# Tuning a nanobody against a Campylobacter metallophosphoesterase

How do you bind a surface that mixes acidic and basic side chains with exposed hydrophobic ones? Covering a charge costs it water, so the binder has to supply polar partners while also packing against the greasy patches. That is the problem posed by this site on a metallophosphoesterase family protein from an uncultured Campylobacter species.

Target sequence: MKILHASDLHFDKAKFDQIWGLEFDVCCISGDLIDASQKGVSEQKAWVGRWLENFKGKIFVCSGNHDVDGSGDAAWMKMPNVYADGDIKAIEEIKFGCVPYMCTDILDFAECDVLLAHVPPAHTQTAVECGRDFGDKELYRALKHGLLKAKIILCGHVHDPLSRVDKIGNCKIYNSSLELNILEI

Starting nanobody (VHH): QVQLVESGGGLVQAGGSLRLSCAASGFTSSHYSVYWYRQAPGKEREWVAAIYGRRNATRYADSVKGRFTISRDNAKNTVYLQMNSLKPEDTAVYYCNVFAYNEGLRLEEYWGQGTQVTVSA

The predicted pose of the binder on its target:
Amino acid sequence: MKILHASDLHFDKAKFDQIWGLEFDVCCISGDLIDASQKGVSEQKAWVGRWLENFKGKIFVCSGNHDVDGSGDAAWMKMPNVYADGDIKAIEEIKFGCVPYMCTDILDFAECDVLLAHVPPAHTQTAVECGRDFGDKELYRALKHGLLKAKIILCGHVHDPLSRVDKIGNCKIYNSSLELNILEI
Amino acid sequence: QVQLVESGGGLVQAGGSLRLSCAASGFTSSHYSVYWYRQAPGKEREWVAAIYGRRNATRYADSVKGRFTISRDNAKNTVYLQMNSLKPEDTAVYYCNVFAYNEGLRLEEYWGQGTQVTVSA
């Protein structure tokens, strides 16, 4: 199965357009589809929302810190044709889960094979930038304690990580911040 | 503003029972995951049990399965660890631990001060 993994698109329309020209079985976007640090957030959501609505094929998205409102909600990403925050779906017997940016019930995803989670697990090179760990400590613990069966975490958030690939036990961690990557699984 | 206070520790004979409490205050949501950890002298802190989110799903370390039960009373904002069939190797300081989002939507970790459990042979 070919996965297009993207993250931290930050309303870069050219990157959204590039996705159309790539060949893959499933598209996975690990958050920050918009850029809340810039003006026109409503217009950004409208444009990205239409891009998502018109997407042909299988697409999973999770929210990042730019995609949520002040309460941590990213309902604008939910559409009939898009698997978004909280959704779990099997494609060719591979179970995908979309972890919300503000996740309080991580064990809902315990049986997933692939997780989209915007923030990388802490204590991985995918979470380290300039000597500082920006990772999610709860996700790390869930993986370390064997509470999640996931073999793959698709993440972003950290734009210049020490490494874009790492692992916790048998779980591979991929950070595709600011990139479009094809993963074969 | 978030505070976690453990209580219920003490000295007990092997085979006995204790009930630990973790009282939480200053949280803006009642749907936090709560963890119990323990640390014996000269050892690293180890995970014991957890109760997760809104669904109250529970998980246990293998060393305590069947002997320990974690539960939550949302009205009192308190999590309990019922410890039965205690063994000398359960002797440790027991810590309550929580992750919660702050006002800036950043995930933060909070620890209590711990409560001592001593199990005599």
């Amino acid at each position: 199965m070919k996965i297009l993994h993207a993250s931290d698109l930050h309303f870069d329309k050219a990157k959204f357009d590039q996705i159309w020209g790539l060949e893959f079985d499933v598209c996975c976007i690990s958050g920050d589809l918009i850029d809340a640090s810039q003006k026109g957030v409503s217009e950004q959501k409208a444009w990205v929302g239409r891009w998502l609505e018109n997407f042909k094929g299988k697409i999973f998205v999770c929210s990042g810190n730019h995609d949520v409102d002040g309460s941590g909600d990213a309902a604008w990403m939910k559409m009939p044709n898009v698997y978004a925050d909280g959704d779990i779906k099997a494609i060719e017997e591979i179970k995908f889960g979309c972890v919300p940016y503000m996740c309080t019930d991580i064990l809902d995803f315990a049986e997933c094979d692939v997780l989209l989670a915007h923030v990388p697990p802490a204590h991985t090179q995918t979470a380290v930038e300039c000597g500082r760990d920006f990772g999610d400590k709860e996700l790390y613990r869930a993986l370390k304690h064997g509470l999640l069966k996931a073999k793959i975490i698709l993440c972003g958030h950290v734009h210049d990580p020490l490494s874009r690939v790492d692992k916790i036990g048998n779980c591979k961690i991929y950070n595709s911040s600011l990139e479009l990557n094809i993963l074969e699984i | 503003q978030v505070q976690l206070v453990e209580s219920g520790g003490g000295l007990v004979q092997a085979g006995g029972s204790l009930r630990l409490s973790c009282a939480a205050s200053g949280f803006t949501s009642s749907h936090y995951s709560v963890y119990w950890y323990r640390q014996a002298p000269g050892k690293e802190r180890e995970w014991v049990a957890a109760i997760y989110g809104r669904r109250n799903a529970t998980r246990y370390a293998d060393s305590v399965k069947g002997r320990f039960t974690i539960s939550r009373d949302n009205a009192k904002n308190t999590v309990y660890l019922q410890m039965n069939s205690l063994k000398p190797e359960d002797t440790a300081v027991y810590y309550c631990n929580v992750f919660a989002y702050n006002e800036g939507l950043r995930l933060e970790e909070y620890w209590g001060q711990g409560t001592q459990v001593t199990v005599s042979a």

All structures and effects here are model predictions, untested by experiment. Numbering runs sequentially along each chain, not by an antibody scheme. Mutations are always in the nanobody, and each mutant is compared with the template, the best design so far.

## Y35W, L105K, L107F and E109Q

Y35 in CDR1 hydrogen-bonds to target E138. In CDR3, L105 packs against target G70 and M102, L107 grazes target D136 and E138, and E109 forms salt bridges with target K137 and R141.

This mutant ranks worse. W35 packs against target R141, H145 and L147 but gives up E138, K105 finds no stable partner, and F107 makes only glancing contact. Q109 keeps just a hydrogen bond to R141. Lost polar pairing may explain the drop, though no mutation can be singled out.

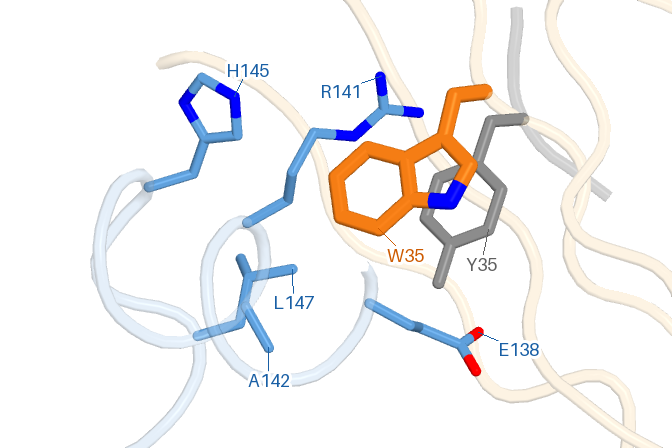
Y35W beside target E138, R141, H145 and L147, with the old side chain gray, the new one orange and the target blue. In every panel, a dashed line is a polar contact in that particular model; the text counts only contacts that most of the models share.

## Y35R, A57H, N97Y and F99L

Y35 again starts on target E138, while A57 in CDR2 brushes target L107. In CDR3, N97 hydrogen-bonds to target R141, and F99 lies against target K137, E138 and R141.

The result is a large predicted loss, with no reliable binding mode to inspect. Arginine at 35 might repel R141, or tyrosine at 97 might crowd it, but both are guesses.

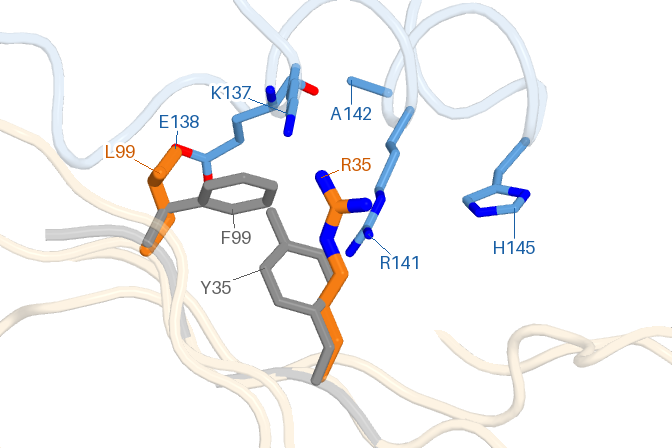
F99L and Y35R, laid onto the template's pose, near target K137, E138 and R141.

## L107N

The nanobody's L107 only skims target D136 and E138. Swapping it for asparagine leaves the ranking essentially unchanged.

N107 hydrogen-bonds to the backbone of target G135 and packs against D136 and K137. An amide suits this polar stretch, but nanobody Y101 and L105 lose their hydrogen bonds to the target backbone, which may cancel the benefit.

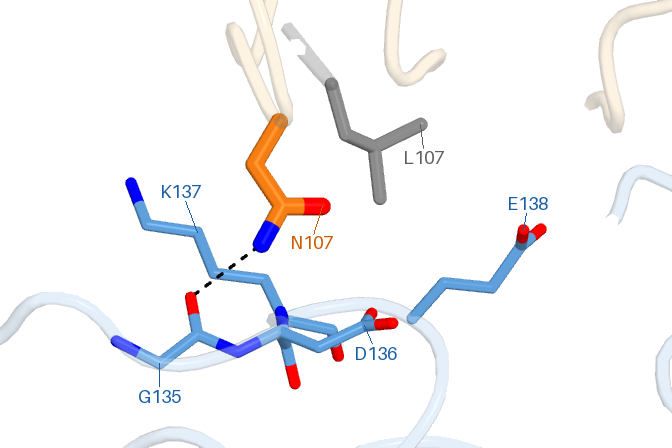
L107N beside target G135, D136, K137 and E138.

## H31Y, Y35D, R55S and Y101T

H31 in CDR1 sits at the edge of target T104, and Y35 bonds to target E138. R55 in CDR2 forms a salt bridge with target D108. The nanobody's Y101, in CDR3, hydrogen-bonds to the backbone of target Y101 and C103 and packs on M102.

The mutant is expected to be a much weaker binder, and the model cannot place it with confidence. Plausibly, it strips away several polar anchors while putting an acid next to E138.

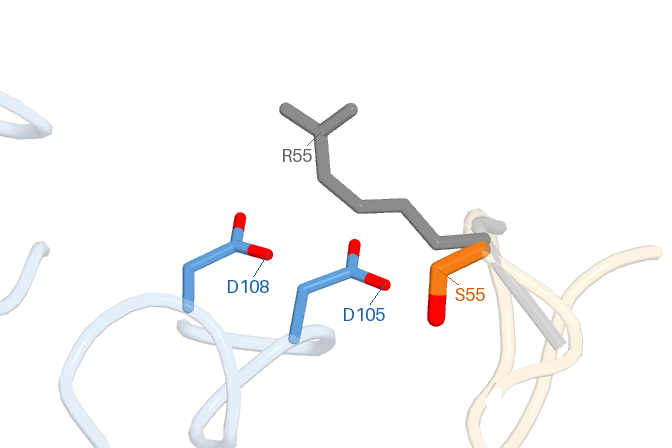
R55S, laid onto the template's pose, with target D105 and D108.

## R55K

R55 pairs with target D108 through its side chain and with target D105 through its backbone. With lysine, the prediction hardly moves.

K55 preserves these interactions, suggesting that a long, positive side chain is enough here. The template keeps arginine.

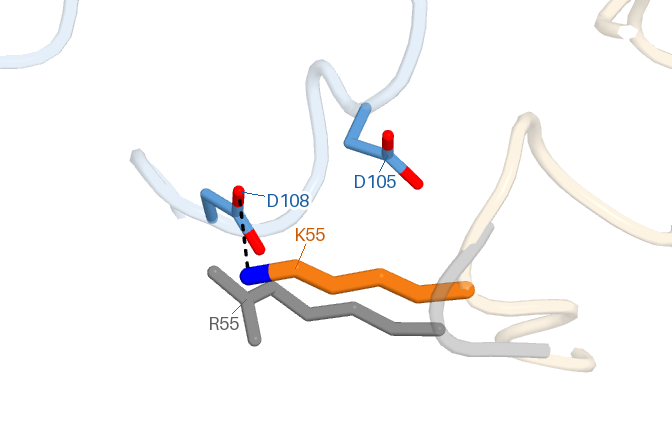
R55K with target D105 and D108.

## F99I

F99 spreads its ring across target K137, E138 and R141. Isoleucine gives a predicted loss.

I99 still touches E138 and R141 but no longer reaches K137, and nanobody Y35 stops packing on E138. These charged side chains have nonpolar stems, which a compact, beta-branched residue may cover less well.

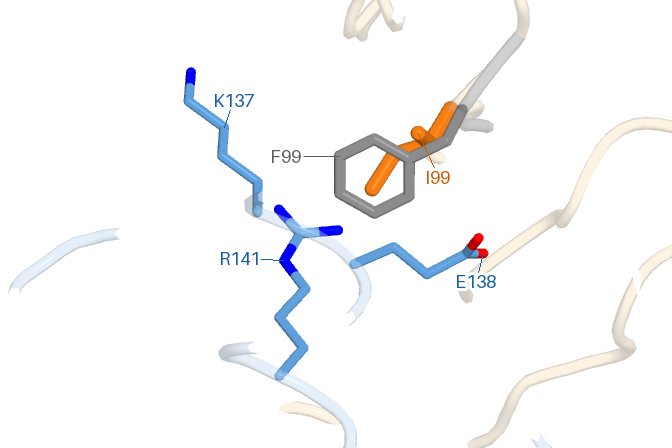
F99I against target K137, E138 and R141.

## Y52F, R54K, N97P and F99W

In CDR2, Y52 packs against target I106, L107 and L147, and R54 forms a salt bridge with target D105. N97 bonds to target R141, and F99 covers target K137, E138 and R141.

The combination ranks about level with the template. F52 keeps the hydrophobic contacts, K54 retains only a backbone bond to D105, P97 loses the bond to R141, and W99 packs only on E138. Nanobody Y35 and Y37 also lose their hydrogen bonds. Something may be compensating, but the contacts do not establish what.

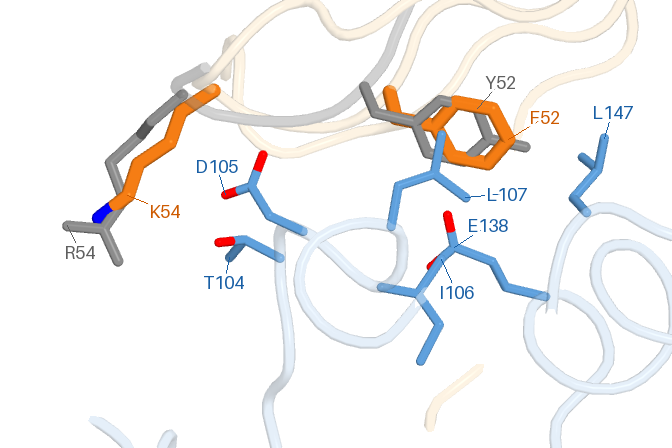
Y52F and R54K with target D105, I106, L107 and L147.

## Y101Q

The nanobody's Y101 bonds to the backbone of target Y101 and C103 while resting on M102. Glutamine ranks far worse, and no dependable complex emerges.

Glutamine can form hydrogen bonds too, so the likely shortfall is tyrosine's reach and rigid packing surface.

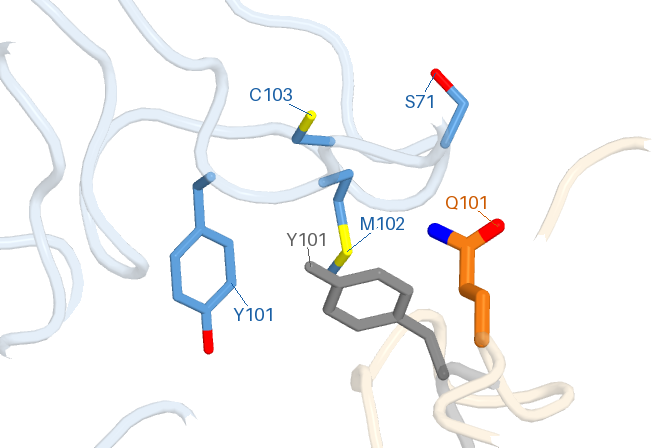
Y101Q near target Y101, M102 and C103.

## L105G

L105 packs against target G70 and M102, and its backbone bonds to target Y101. Trimming it to glycine brings a large predicted loss, leaving the placement uncertain.

Glycine removes the packing and can loosen CDR3. In this template, the rest of the loop apparently cannot make up for that.

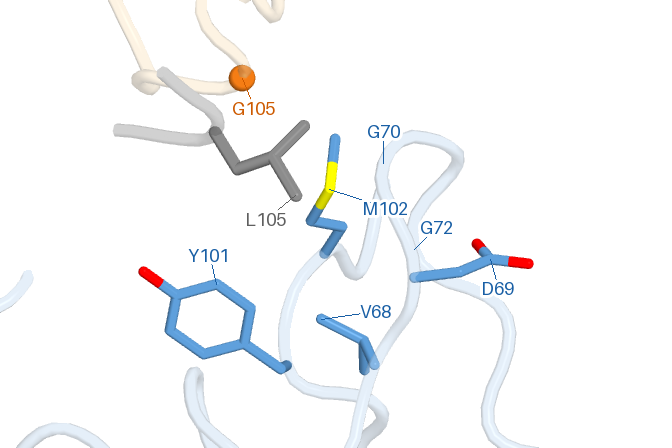
L105G near target G70, Y101 and M102.

## Y52F

Y52 sits on the hydrophobic patch of target I106, L107 and L147. Without its hydroxyl, the nanobody is expected to be a much stronger binder, and this mutant becomes the template.

F52 touches the same residues, so new contacts do not explain the gain. The hydroxyl shows no hydrogen bond to the target, and removing it probably avoids burying an unpaired polar group. This gain may also have masked losses when Y52F accompanied R54K, N97P and F99W.

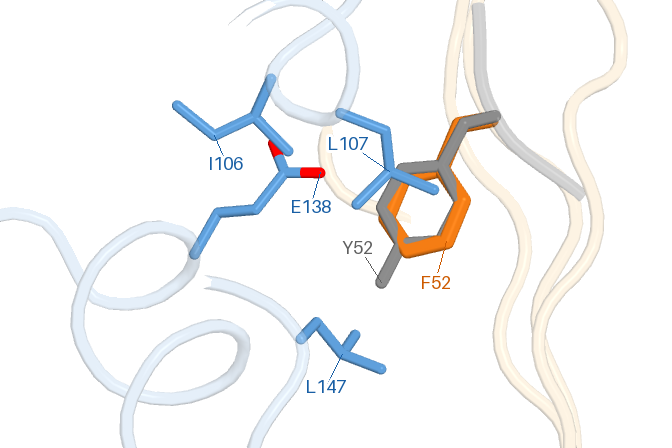
Y52F against target I106, L107, E138 and L147.

## L107N with F52 in place

The nanobody's L107 still makes only light contact with target D136 and E138. This time, asparagine ranks worse.

N107 now hydrogen-bonds to E138, while nanobody Y35 loses its packing on that residue and L105 loses its backbone bond to target Y101. As before, the new bond seems to come at the expense of existing interactions.

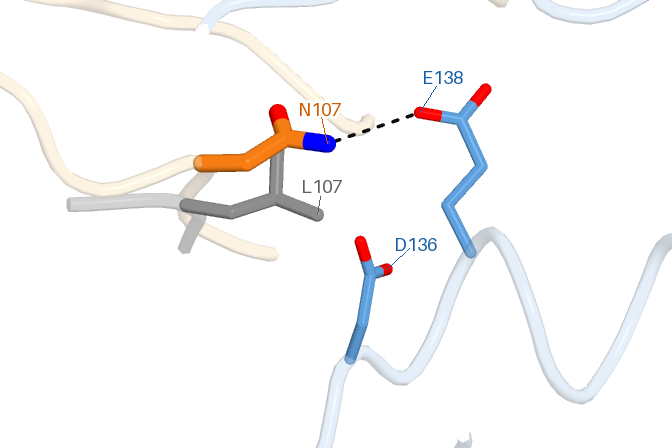
L107N beside target D136 and E138.

## H31D

In the current template, H31 packs against target T104. Aspartate yields neither a predicted gain nor a loss.

D31 makes the same contact, so this spot seems not to need the ring. Histidine stays.

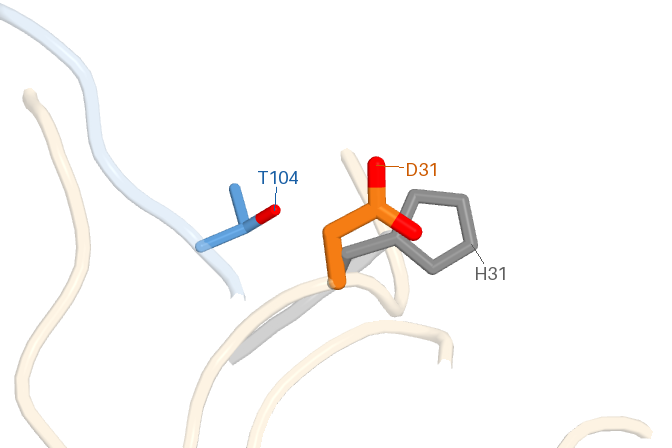
H31D beside target T104.

## S33G, N97Y, L105Y and L107A

S33 in CDR1 hydrogen-bonds to target E138, and N97 to target R141. L105 contacts target Y101 and M102, while nanobody L107 grazes target D136 and E138.

The mutant ranks far worse, with no trustworthy docking geometry. Disturbing the partners of both E138 and R141 is a possible cause. N97Y has now appeared in both this and an earlier large loss, but never alone.

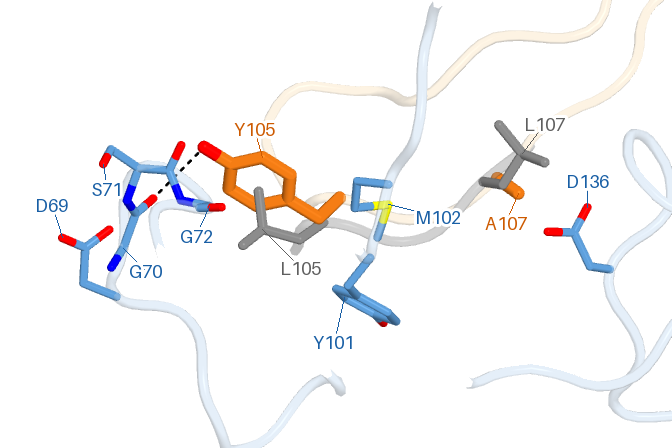
L105Y and L107A near target G70, Y101, M102 and D136.

## A57G, F99L, L105G and L107N

A57 now packs on target L107, and F99 on target K137, E138 and R141. L105 holds target Y101 and M102, and nanobody L107 lies loosely by target D136 and E138.

Together these give a predicted gain, and all four enter the template. G57 and G105 make only faint contact, but L99, unlike isoleucine, keeps the ring's partners. N107 packs against D136 and K137 and bonds to the K137 backbone. Nanobody Y101 gains a hydrogen bond to D136, and F52 reaches E138.

Neither L105G nor L107N helped alone. Perhaps glycine lets CDR3 settle differently while the new bonds supply the missing support, but the credit belongs to the set.

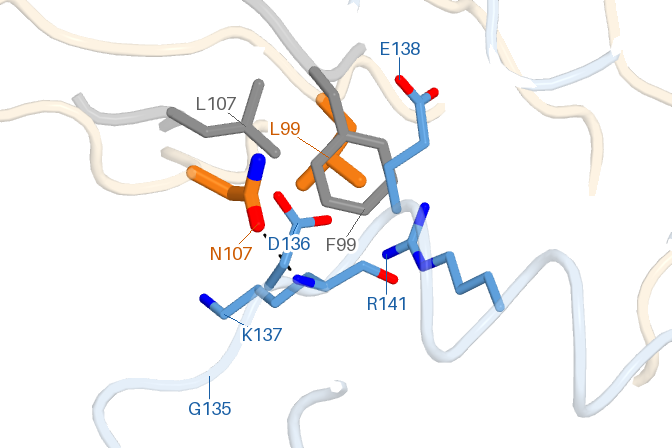
F99L and L107N with target D136, K137, E138 and R141.

## L99F, Y101L, N102S and R106Y

All four sit in CDR3. L99 covers target K137, E138 and R141, while nanobody Y101 bonds to target C103 and D136 and packs on M102. N102 brushes target M102, and R106 bonds to the backbone of target D133, near the like-charged R132.

A large predicted loss follows. F99 and S102 keep similar contacts, but L101 retains only M102, Y106 loses the D133 bond, and N107 loses its bond to K137. The vanished hydrogen bonds are the likeliest explanation, consistent with Y101Q.

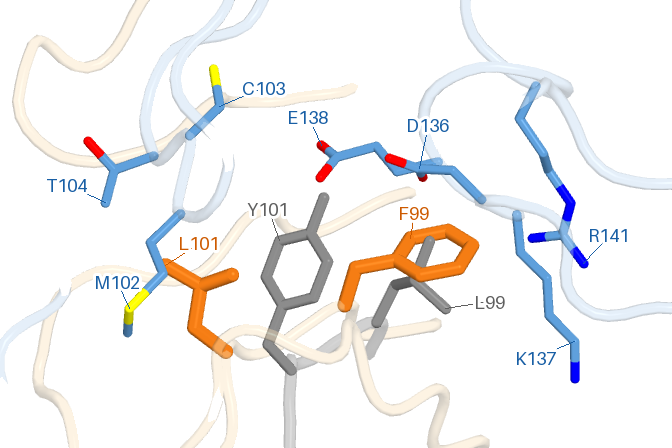
L99F and Y101L with target M102, C103, D136, K137, E138 and R141.

## S33A, R54F, R59Q and L99Y

S33 bonds to target E138, and the R54 backbone to target D105. R59 in CDR2 packs on target L107 and L147, and L99 on target K137, E138 and R141.

This mutant is expected to be a far weaker binder. F54, Q59 and Y99 preserve those contacts, but A33 cannot bond to E138, and F52 loses touch with it. Removing two arginines may also reduce attraction to the acidic D105 and D108 region. These causes cannot be separated.

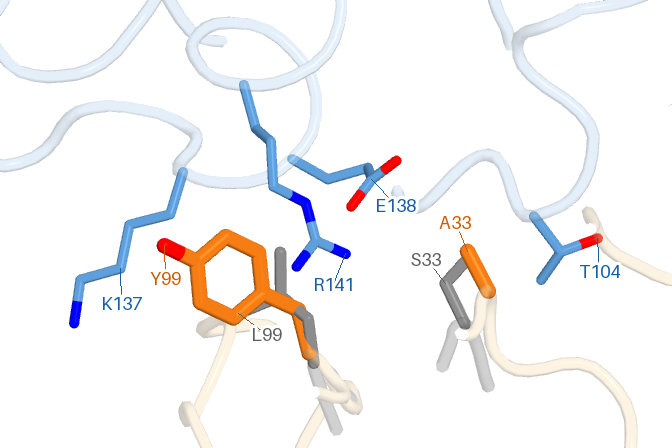
L99Y and S33A near target K137, E138 and R141.

## What the predictions favor

The best design carries Y52F, A57G, F99L, L105G and L107N. It ranks far better than the start and has a confidently modelled interface.

Final sequence: QVQLVESGGGLVQAGGSLRLSCAASGFTSSHYSVYWYRQAPGKEREWVAAIFGRRNGTRYADSVKGRFTISRDNAKNTVYLQMNSLKPEDTAVYYCNVLAYNEGGRNEEYWGQGTQVTVSA

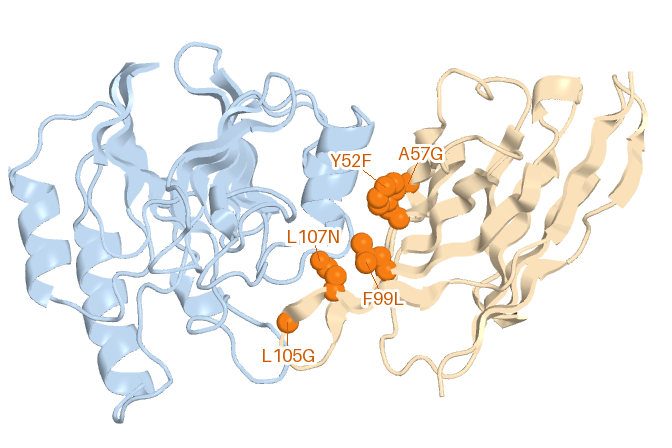
The final complex, with the target pale blue, the nanobody pale orange and the changed side chains as orange spheres.

The predictions favor phenylalanine at nanobody position 52, against target I106, L107 and L147, and tyrosine at 101, against target M102, C103 and D136. Single mutations support both choices. Leucine or phenylalanine at 99 covers the stems of target K137, E138 and R141, and either arginine or lysine at 55 pairs with target D108.

The best model also gives the charged helix polar partners: nanobody S33 and Y35 for target E138, and Y37, N97 and E109 for target R141. Their individual contributions are not isolated.

Avoid a hydroxyl on the ring at 52, isoleucine at 99 and replacing the tyrosine at 101. Treat G105 and N107 as part of a package with G57 and L99, since neither is predicted to help on its own.